The target was the DNA/RNA-binding protein Alba-like domain-containing protein from Blepharisma stoltei.

Target sequence: MESEDNTIKVSAKSNPGSYIFEGKEKLKSKGSVAFHAIGGSIVNAVRASERLIDLGYATLTKFETSCIDEKDFNGQPRKVYKVVLQLARTPDFDSIYDEFEKKRATKN

Starting nanobody, numbered sequentially along the chain: QVKLEESGGGLVQAGGSLRLSCAASGSDVDDYIVGWFRQAPGKEREFVADIDLPEGFTYYADSVKGRFTIYRDNYKNTVYLQMNSLKPEDTAVYYCNAFDLDYLEDYWGQGTQVTVSS

This is the structural model for those sequences.
């Protein structure tokens, strides 16, 4: 699986649950997921990553930080801090995934 | 299916306090993230606060940190948002959101209006 094809860009405006689901599906289809987050969205990326790990889907394989030069709304320069959290499937991924899908199939 | 009923909204003077309630029925929310979003007219919905009920951790938007407190009632299927030192910019419809950590789906309440007059 290509790591660059496994990217999810995280927003601070959504609850972390949406990224948990998207991350689980990326892990299924690509074998790994990389959450990219800047500034205020970093907390959501960490929360989604930790939940996927706690649920048994994944382990953290990469944690990178960087500082990016960007422009604000008015075109003024500013520094923005970015993280990339990459996760990979656990050995138990398929069994946990299959149990999740069974639960979804029986839900009213 | 979880159903959410918000209450506690209303009109309050700047500097005042309100407590919002999100009462859940239909299912226990012990394995949910429950929280609040708000939307002012003409603006995008924004995160306010939530509580990760399995872990007990709370999270706040920077704009409300130190003024708002989210907590659960240990005896009820209810999450509260205590809002202190209210400002006119806090005026919005406040929506409860409950995210089911087992099914990875969420549920929204109907919203409750909070209006802070200067």
């Amino acid at each position: 699986m290509e790591s660059e094809d496994n990217t999810i860009k995280v927003s601070a405006k959504s609850n972390p649950g949406s990224y948990i689901f998207e991350g689980k599906e990326k892990l299924k289809s690509k074998g790994s997921v990389a959450f990219h987050a800047i500034g205020g969205s970093i907390v959501n990326a960490v929360r989604a990553s930790e939940r996927l790990i706690d649920l048994g889907y994944a382990t953290l394989t990469k944690f990178e930080t960087s500082c990016i030069d960007e422009k604000d709304f008015n075109g003024q320069p500013r520094k923005v801090y970015k993280v990339v959290l990459q996760l990979a499937r656990t050995p138990d991924f398929d069994s946990i995934y299959d149990e999740f899908e069974k639960k979804r199939a029986t839900k009213n | 299916q979880v159903k959410l009923e918000e209450s506690g909204g209303g009109l309050v003077q700047a500097g005042g306090s309100l407590r919002l309630s999100c009462a859940a029925s239909g299912s226990d929310v012990d394995d949910y993230i429950v929280g609040w979003f708000r939307q002012a007219p003409g603006k995008e919905r924004e995160f306010v606060a939530d509580i990760d009920l399995p872990e007990g951790f709370t999270y706040y938007a920077d704009s409300v940190k130190g003024r708002f407190t989210i907590y659960r009632d240990n005896y009820k299927n209810t999450v509260y948002l205590q809002m202190n030192s209210l400002k006119p910019e806090d005026t919005a419809v406040y929506y409860c959101n409950a995210f089911d950590l087992d099914y990875l789906e969420d549920y929204w309440g109907q919203g409750t209006q909070v209006t802070v007059s200067s």

All structures and binding effects here were computed, and none should be taken as an experimental result.

## Variant 1

Four swaps came together: Y to T at position 59, F to W at 99, L to D at 101 and Y to K at 107. In CDR2, Y59 had rested on target V43 and R47. In CDR3, F99 had met target G17, L101 had met R51, and Y107 had grazed K107.

Were the binder to take these on, the predicted result would be a loss of binding. No reliable pose emerged, so no single swap could be blamed, and the start remained the working design.

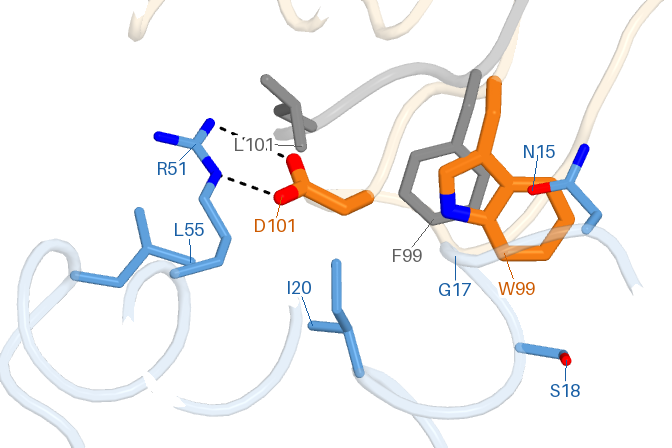
F to W at 99 and L to D at 101 near target G17 and R51, with old side chains gray, new ones orange and target residues blue. The close-ups each come from a single predicted structure, whose polar contacts are dashed; the text goes by what most predictions agree on, which may be fewer bonds.

## Variant 2

The swap was D to P at position 50, where the CDR2 aspartate had formed a salt bridge with target R47.

Predicted affinity fell below the working design's, and the swap was dropped. The complex could not be modelled with confidence. Proline removes the charge and constrains the backbone, and either could have mattered.

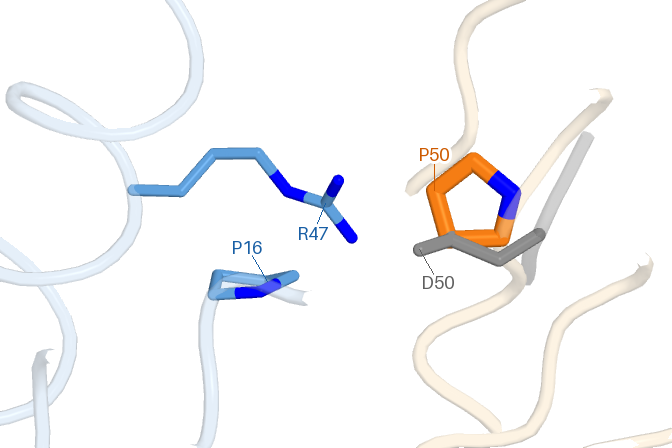
D to P at 50 near target P16 and R47, overlaid on the earlier pose.

## Variant 3

This variant changed L to I at position 104. The CDR3 leucine had lain against target I20, F21, K24 and F100.

Modelled binding after the swap was reduced, and leucine stayed. No dependable pose was found. Isoleucine branches closer to the backbone and may have fitted this patch poorly.

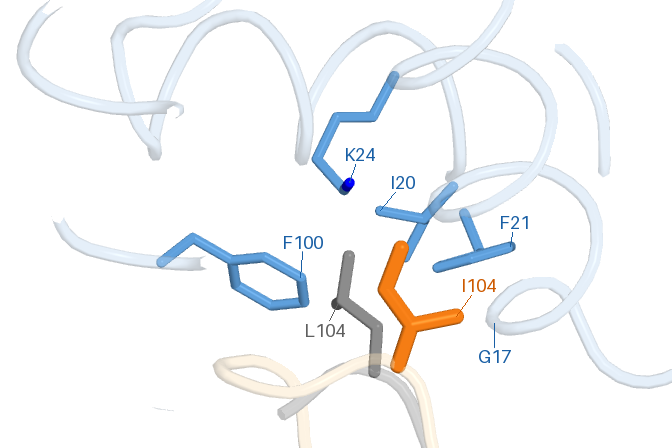
L to I at 104 among target I20, F21, K24 and F100, overlaid on the earlier pose.

## Variant 4

The swap was N to H at position 97, a CDR3 residue that had hydrogen-bonded to target N15.

Predicted binding was roughly preserved, and the working design kept asparagine. Histidine packed against N15 without the hydrogen bond, and binder E44 lost its salt bridge to target K13. The new packing may have offset those losses.

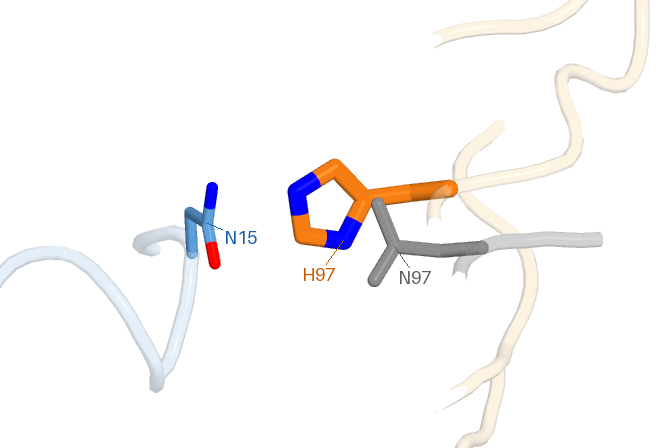
N to H at 97 beside target N15.

## Variant 5

F to W at position 99 was paired with Y to T at 103. F99 had touched target G17, while Y103 had lain along target K103, R104 and K107.

The pair weakened predicted affinity and was discarded, with no trustworthy pose. Threonine may have been too short to cover those long side chains, though its effect was not isolated.

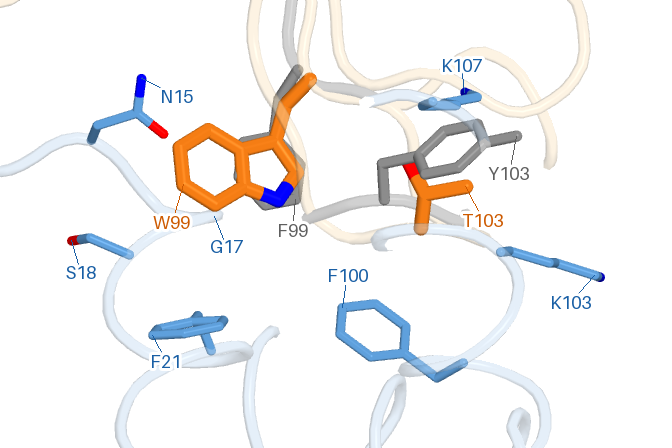
F to W at 99 and Y to T at 103, with target G17, F21, K103 and K107.

## Variant 6

CDR3 took four swaps: F to W at position 99, D to L at 102, L to E at 104 and D to E at 106. F99 had touched target G17, and D102 had paired with target K103. L104 had covered target I20, F21, K24 and F100, and D106 had hydrogen-bonded to target N15.

With these, the binder was predicted to bind far more avidly, and this became the working design. W99 spread across target N15, G17, S18 and F21, and L102 packed against F100 and K103. E104 kept contact with F21 and F100 and formed salt bridges to K24 and R104, despite the like charge of nearby target E101. E106 only brushed N15, but binder I33 gained a backbone hydrogen bond to it and packed against N15 and P16.

Broader aromatic coverage and charge pairing plausibly outweighed a few lost packing contacts. No swap earned sole credit, and W99 had also appeared in two weaker variants.

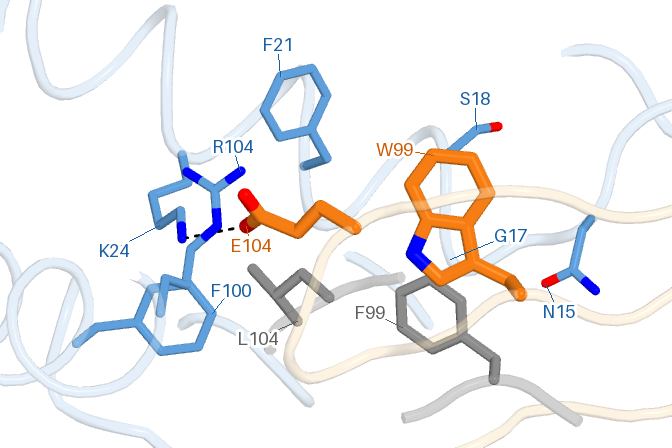
L to E at 104 and F to W at 99, with target N15, F21, K24, F100 and R104.

## Variant 7

The swaps were D to E at position 50, E to N at 55, L to N at 102 and Y to R at 103. D50 had paired with target R47, and E55 had sat near the like-charged target D54. L102 had touched target F100 and K103, and Y103 had touched R104.

Were the binder to adopt all four, a large loss of binding would be expected, so none was kept. No credible pose was obtained. Putting arginine beside a basic stretch of the target was one possible cause.

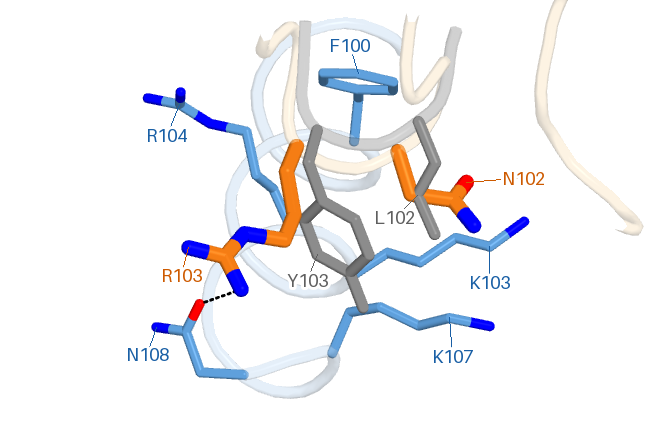
Y to R at 103 and L to N at 102 near target F100, K103, R104 and K107.

## Variant 8

This variant changed E to M at position 104. The glutamate had bridged target K24 and R104 while touching F21 and F100.

Predicted affinity dropped far below the working design's, so glutamate stayed. Methionine packed against target I20 and F21 but made neither salt bridge, and binder I33 lost its hold on target N15. New contacts, including binder D100 with target K107, did not compensate. This lone swap suggested that the acidic group mattered greatly.

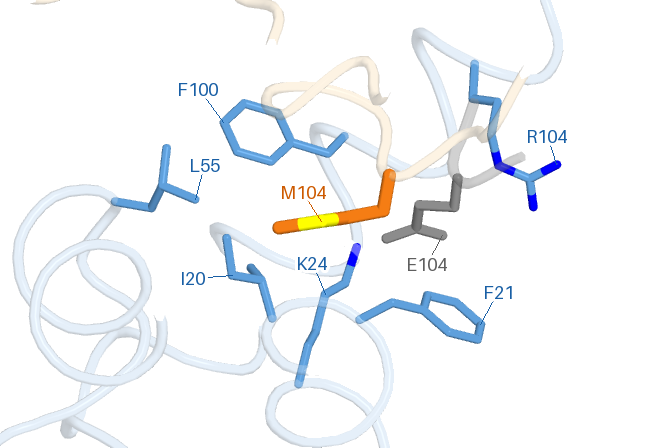
E to M at 104 among target I20, F21, K24 and R104.

## Variant 9

The swap was Y to I at position 103, where tyrosine had leaned on target R104.

Computed binding afterwards was reduced, and tyrosine was retained. Isoleucine packed against target R104 and K107 and made a backbone hydrogen bond to R104, so the contacts did not explain the decline.

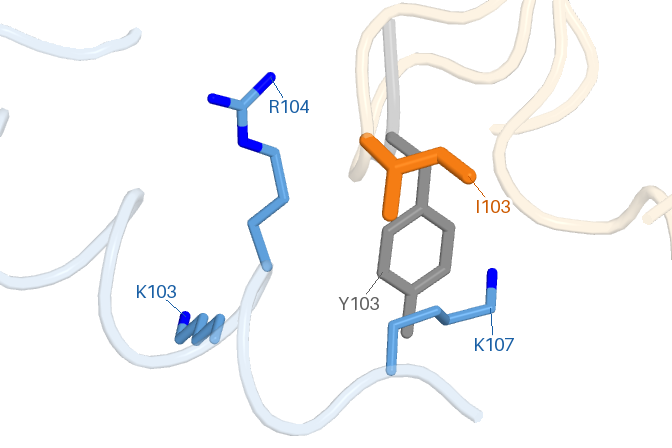
Y to I at 103 near target K103, R104 and K107.

## Variant 10

Y to F at position 59 came with N to S at 97. Y59 had rested on target R47, and N97 had hydrogen-bonded to target N15.

Predicted binding under the pair was severely impaired, and both were dropped. F59 touched target V43 and R47, and S97 still bonded to N15. However, binder I33 lost N15, and binder D52 lost its salt bridge to target R51. These conservative swaps may have shifted the wider interface.

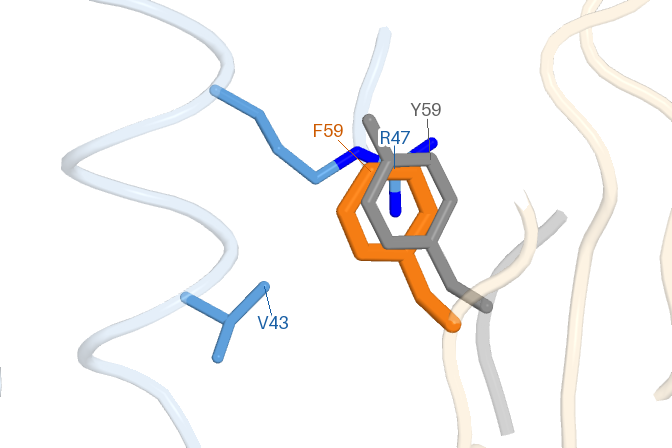
Y to F at 59 beside target V43 and R47.

## Variant 11

The swaps were W to N at position 99 and E to W at 105. W99 had covered target N15, G17, S18 and F21, while E105 had no stable contact.

The pair sharply weakened predicted affinity and was not kept. No pose was reliable. Losing the broad indole surface was a likely cause, although added bulk at 105 could have contributed.

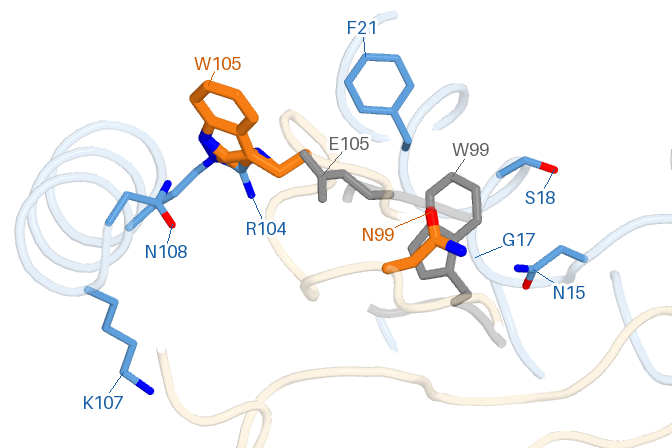
W to N at 99 and E to W at 105, with target N15, G17, F21 and R104.

## Variant 12

Y to K at position 59 accompanied E to Q at 106. Y59 had packed against target R47, and E106 had only skimmed target N15.

With both, the binder was expected to bind much less avidly, and the working design stood. The pose was unresolved, but lysine may have been repelled by R47.

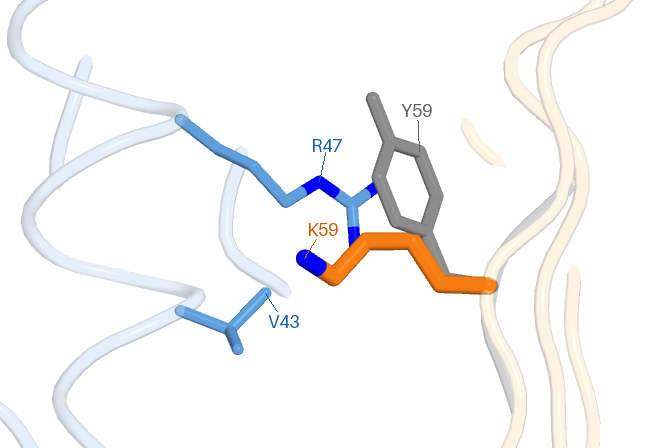
Y to K at 59 near target V43 and R47, overlaid on the earlier pose.

## Variant 13

This variant changed L to S at position 101 and Y to K at 103. L101 had lightly touched target G17, I20, R51 and F100, and Y103 had packed against R104.

Were the binder to take both, the modelled result would be weaker binding, so neither was adopted. S101 grazed only F100, and binder K103 traded packing for a backbone hydrogen bond to R104. Target R51 switched its salt bridge from binder D52 to E55. Reduced nonpolar contact may have contributed to the loss.

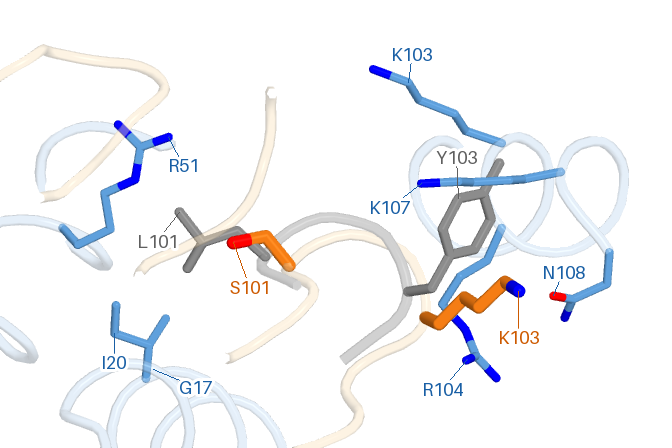
Y to K at 103 and L to S at 101, with target I20, R51 and R104.

## Variant 14

CDR1 took V to I at position 29 and Y to F at 32. Neither old residue had touched the target consistently.

Predicted affinity improved over the working design, and both swaps were carried forward. The new residues made no stable contact either, leaving the gain unexplained, though an effect on loop shape was possible.

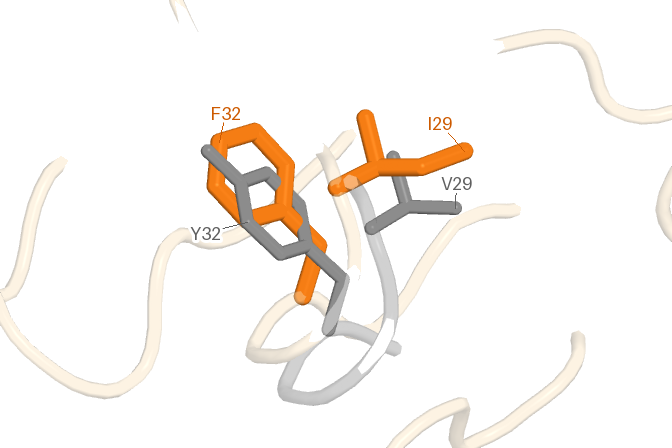
V to I at 29 and Y to F at 32, with no target residue close enough to draw.

## Variant 15

The swap was E to R at position 55 in CDR2, where glutamate had just reached target R51.

Predicted binding after the swap was improved, and it joined the working design. Arginine formed salt bridges with target E50 and D54 and packed against R51. Pairing with both acids apparently outweighed the positive charge of R51.

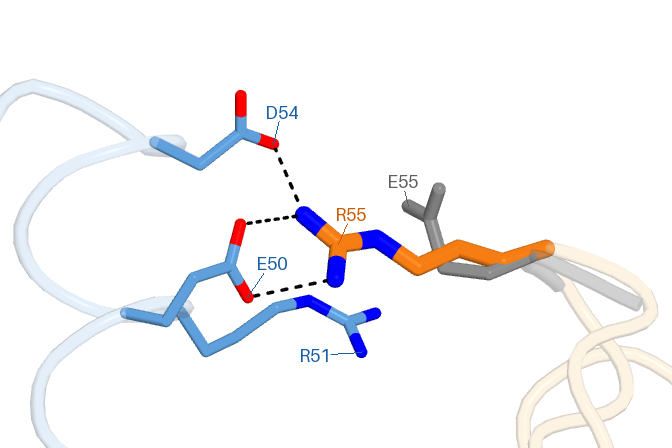
E to R at 55 beside target E50, R51 and D54.

## Variant 16

L to N at position 102 came with E to I at 104. L102 had touched target F100, R104 and K107, with a backbone hydrogen bond to R104. E104 had bridged target K24 and R104 and touched F21 and F100.

Computed binding under these swaps was greatly impaired, and both were rejected. N102 only grazed F100, and I104 packed against target I20, F21 and K24 without salt bridges. Binder I33 lost target N15, and binder D31 lost target K107. As in variant 8, removing the acid probably hurt, though position 102 may have shared the cost.

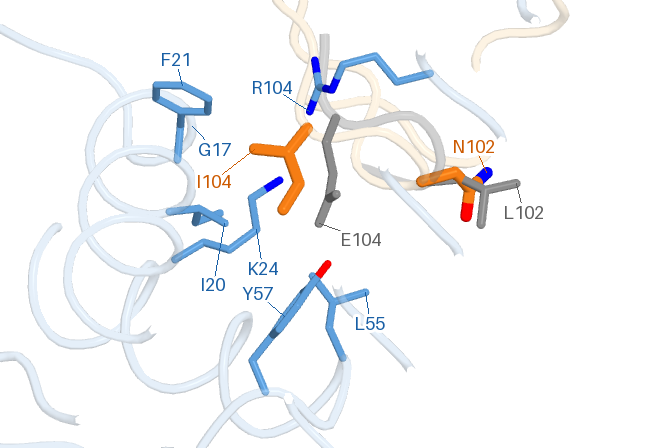
E to I at 104 and L to N at 102 near target I20, F21, K24 and R104, with the old binder overlaid on the new pose.

## The resulting design

Variant 15 was the best overall, with a confidently modelled interface and far better predicted binding than the start. It carried I29, F32, R55, W99, L102, E104 and E106.

Final sequence: QVKLEESGGGLVQAGGSLRLSCAASGSDIDDFIVGWFRQAPGKEREFVADIDLPRGFTYYADSVKGRFTIYRDNYKNTVYLQMNSLKPEDTAVYYCNAWDLLYEEEYWGQGTQVTVSS

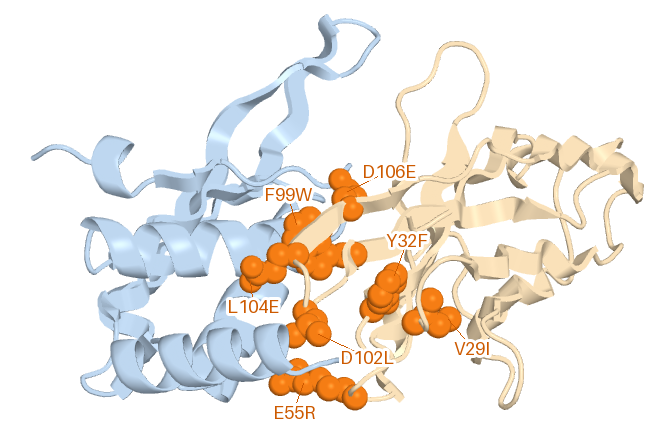
The whole final complex, with the target pale blue, the binder pale orange and side chains changed from the start as orange spheres.

## What the predictions favored

In CDR3, the predictions favored a large aromatic at 99 over target N15, G17, S18 and F21, and an acid at 104 between target K24 and R104. Leucine at 102 against target F100 and tyrosine at 103 against R104 completed this patch. Of these, only 103 and 104 were varied alone.

In CDR2, the favored arrangement matched the target's charges: D50 with target R47, D52 with target R51, and R55 with target E50 and D54. Y59 added packing against R47. The target's loop from K13 to N15 was held by binder I33 and N97 and framework residues F37, E44 and R45.

The predictions disfavored hydrophobic replacements for E104, proline at 50, and every variant that replaced Y59 or Y103. Losing the backbone bond from binder I33 to target N15 accompanied several large declines, making it a contact worth preserving.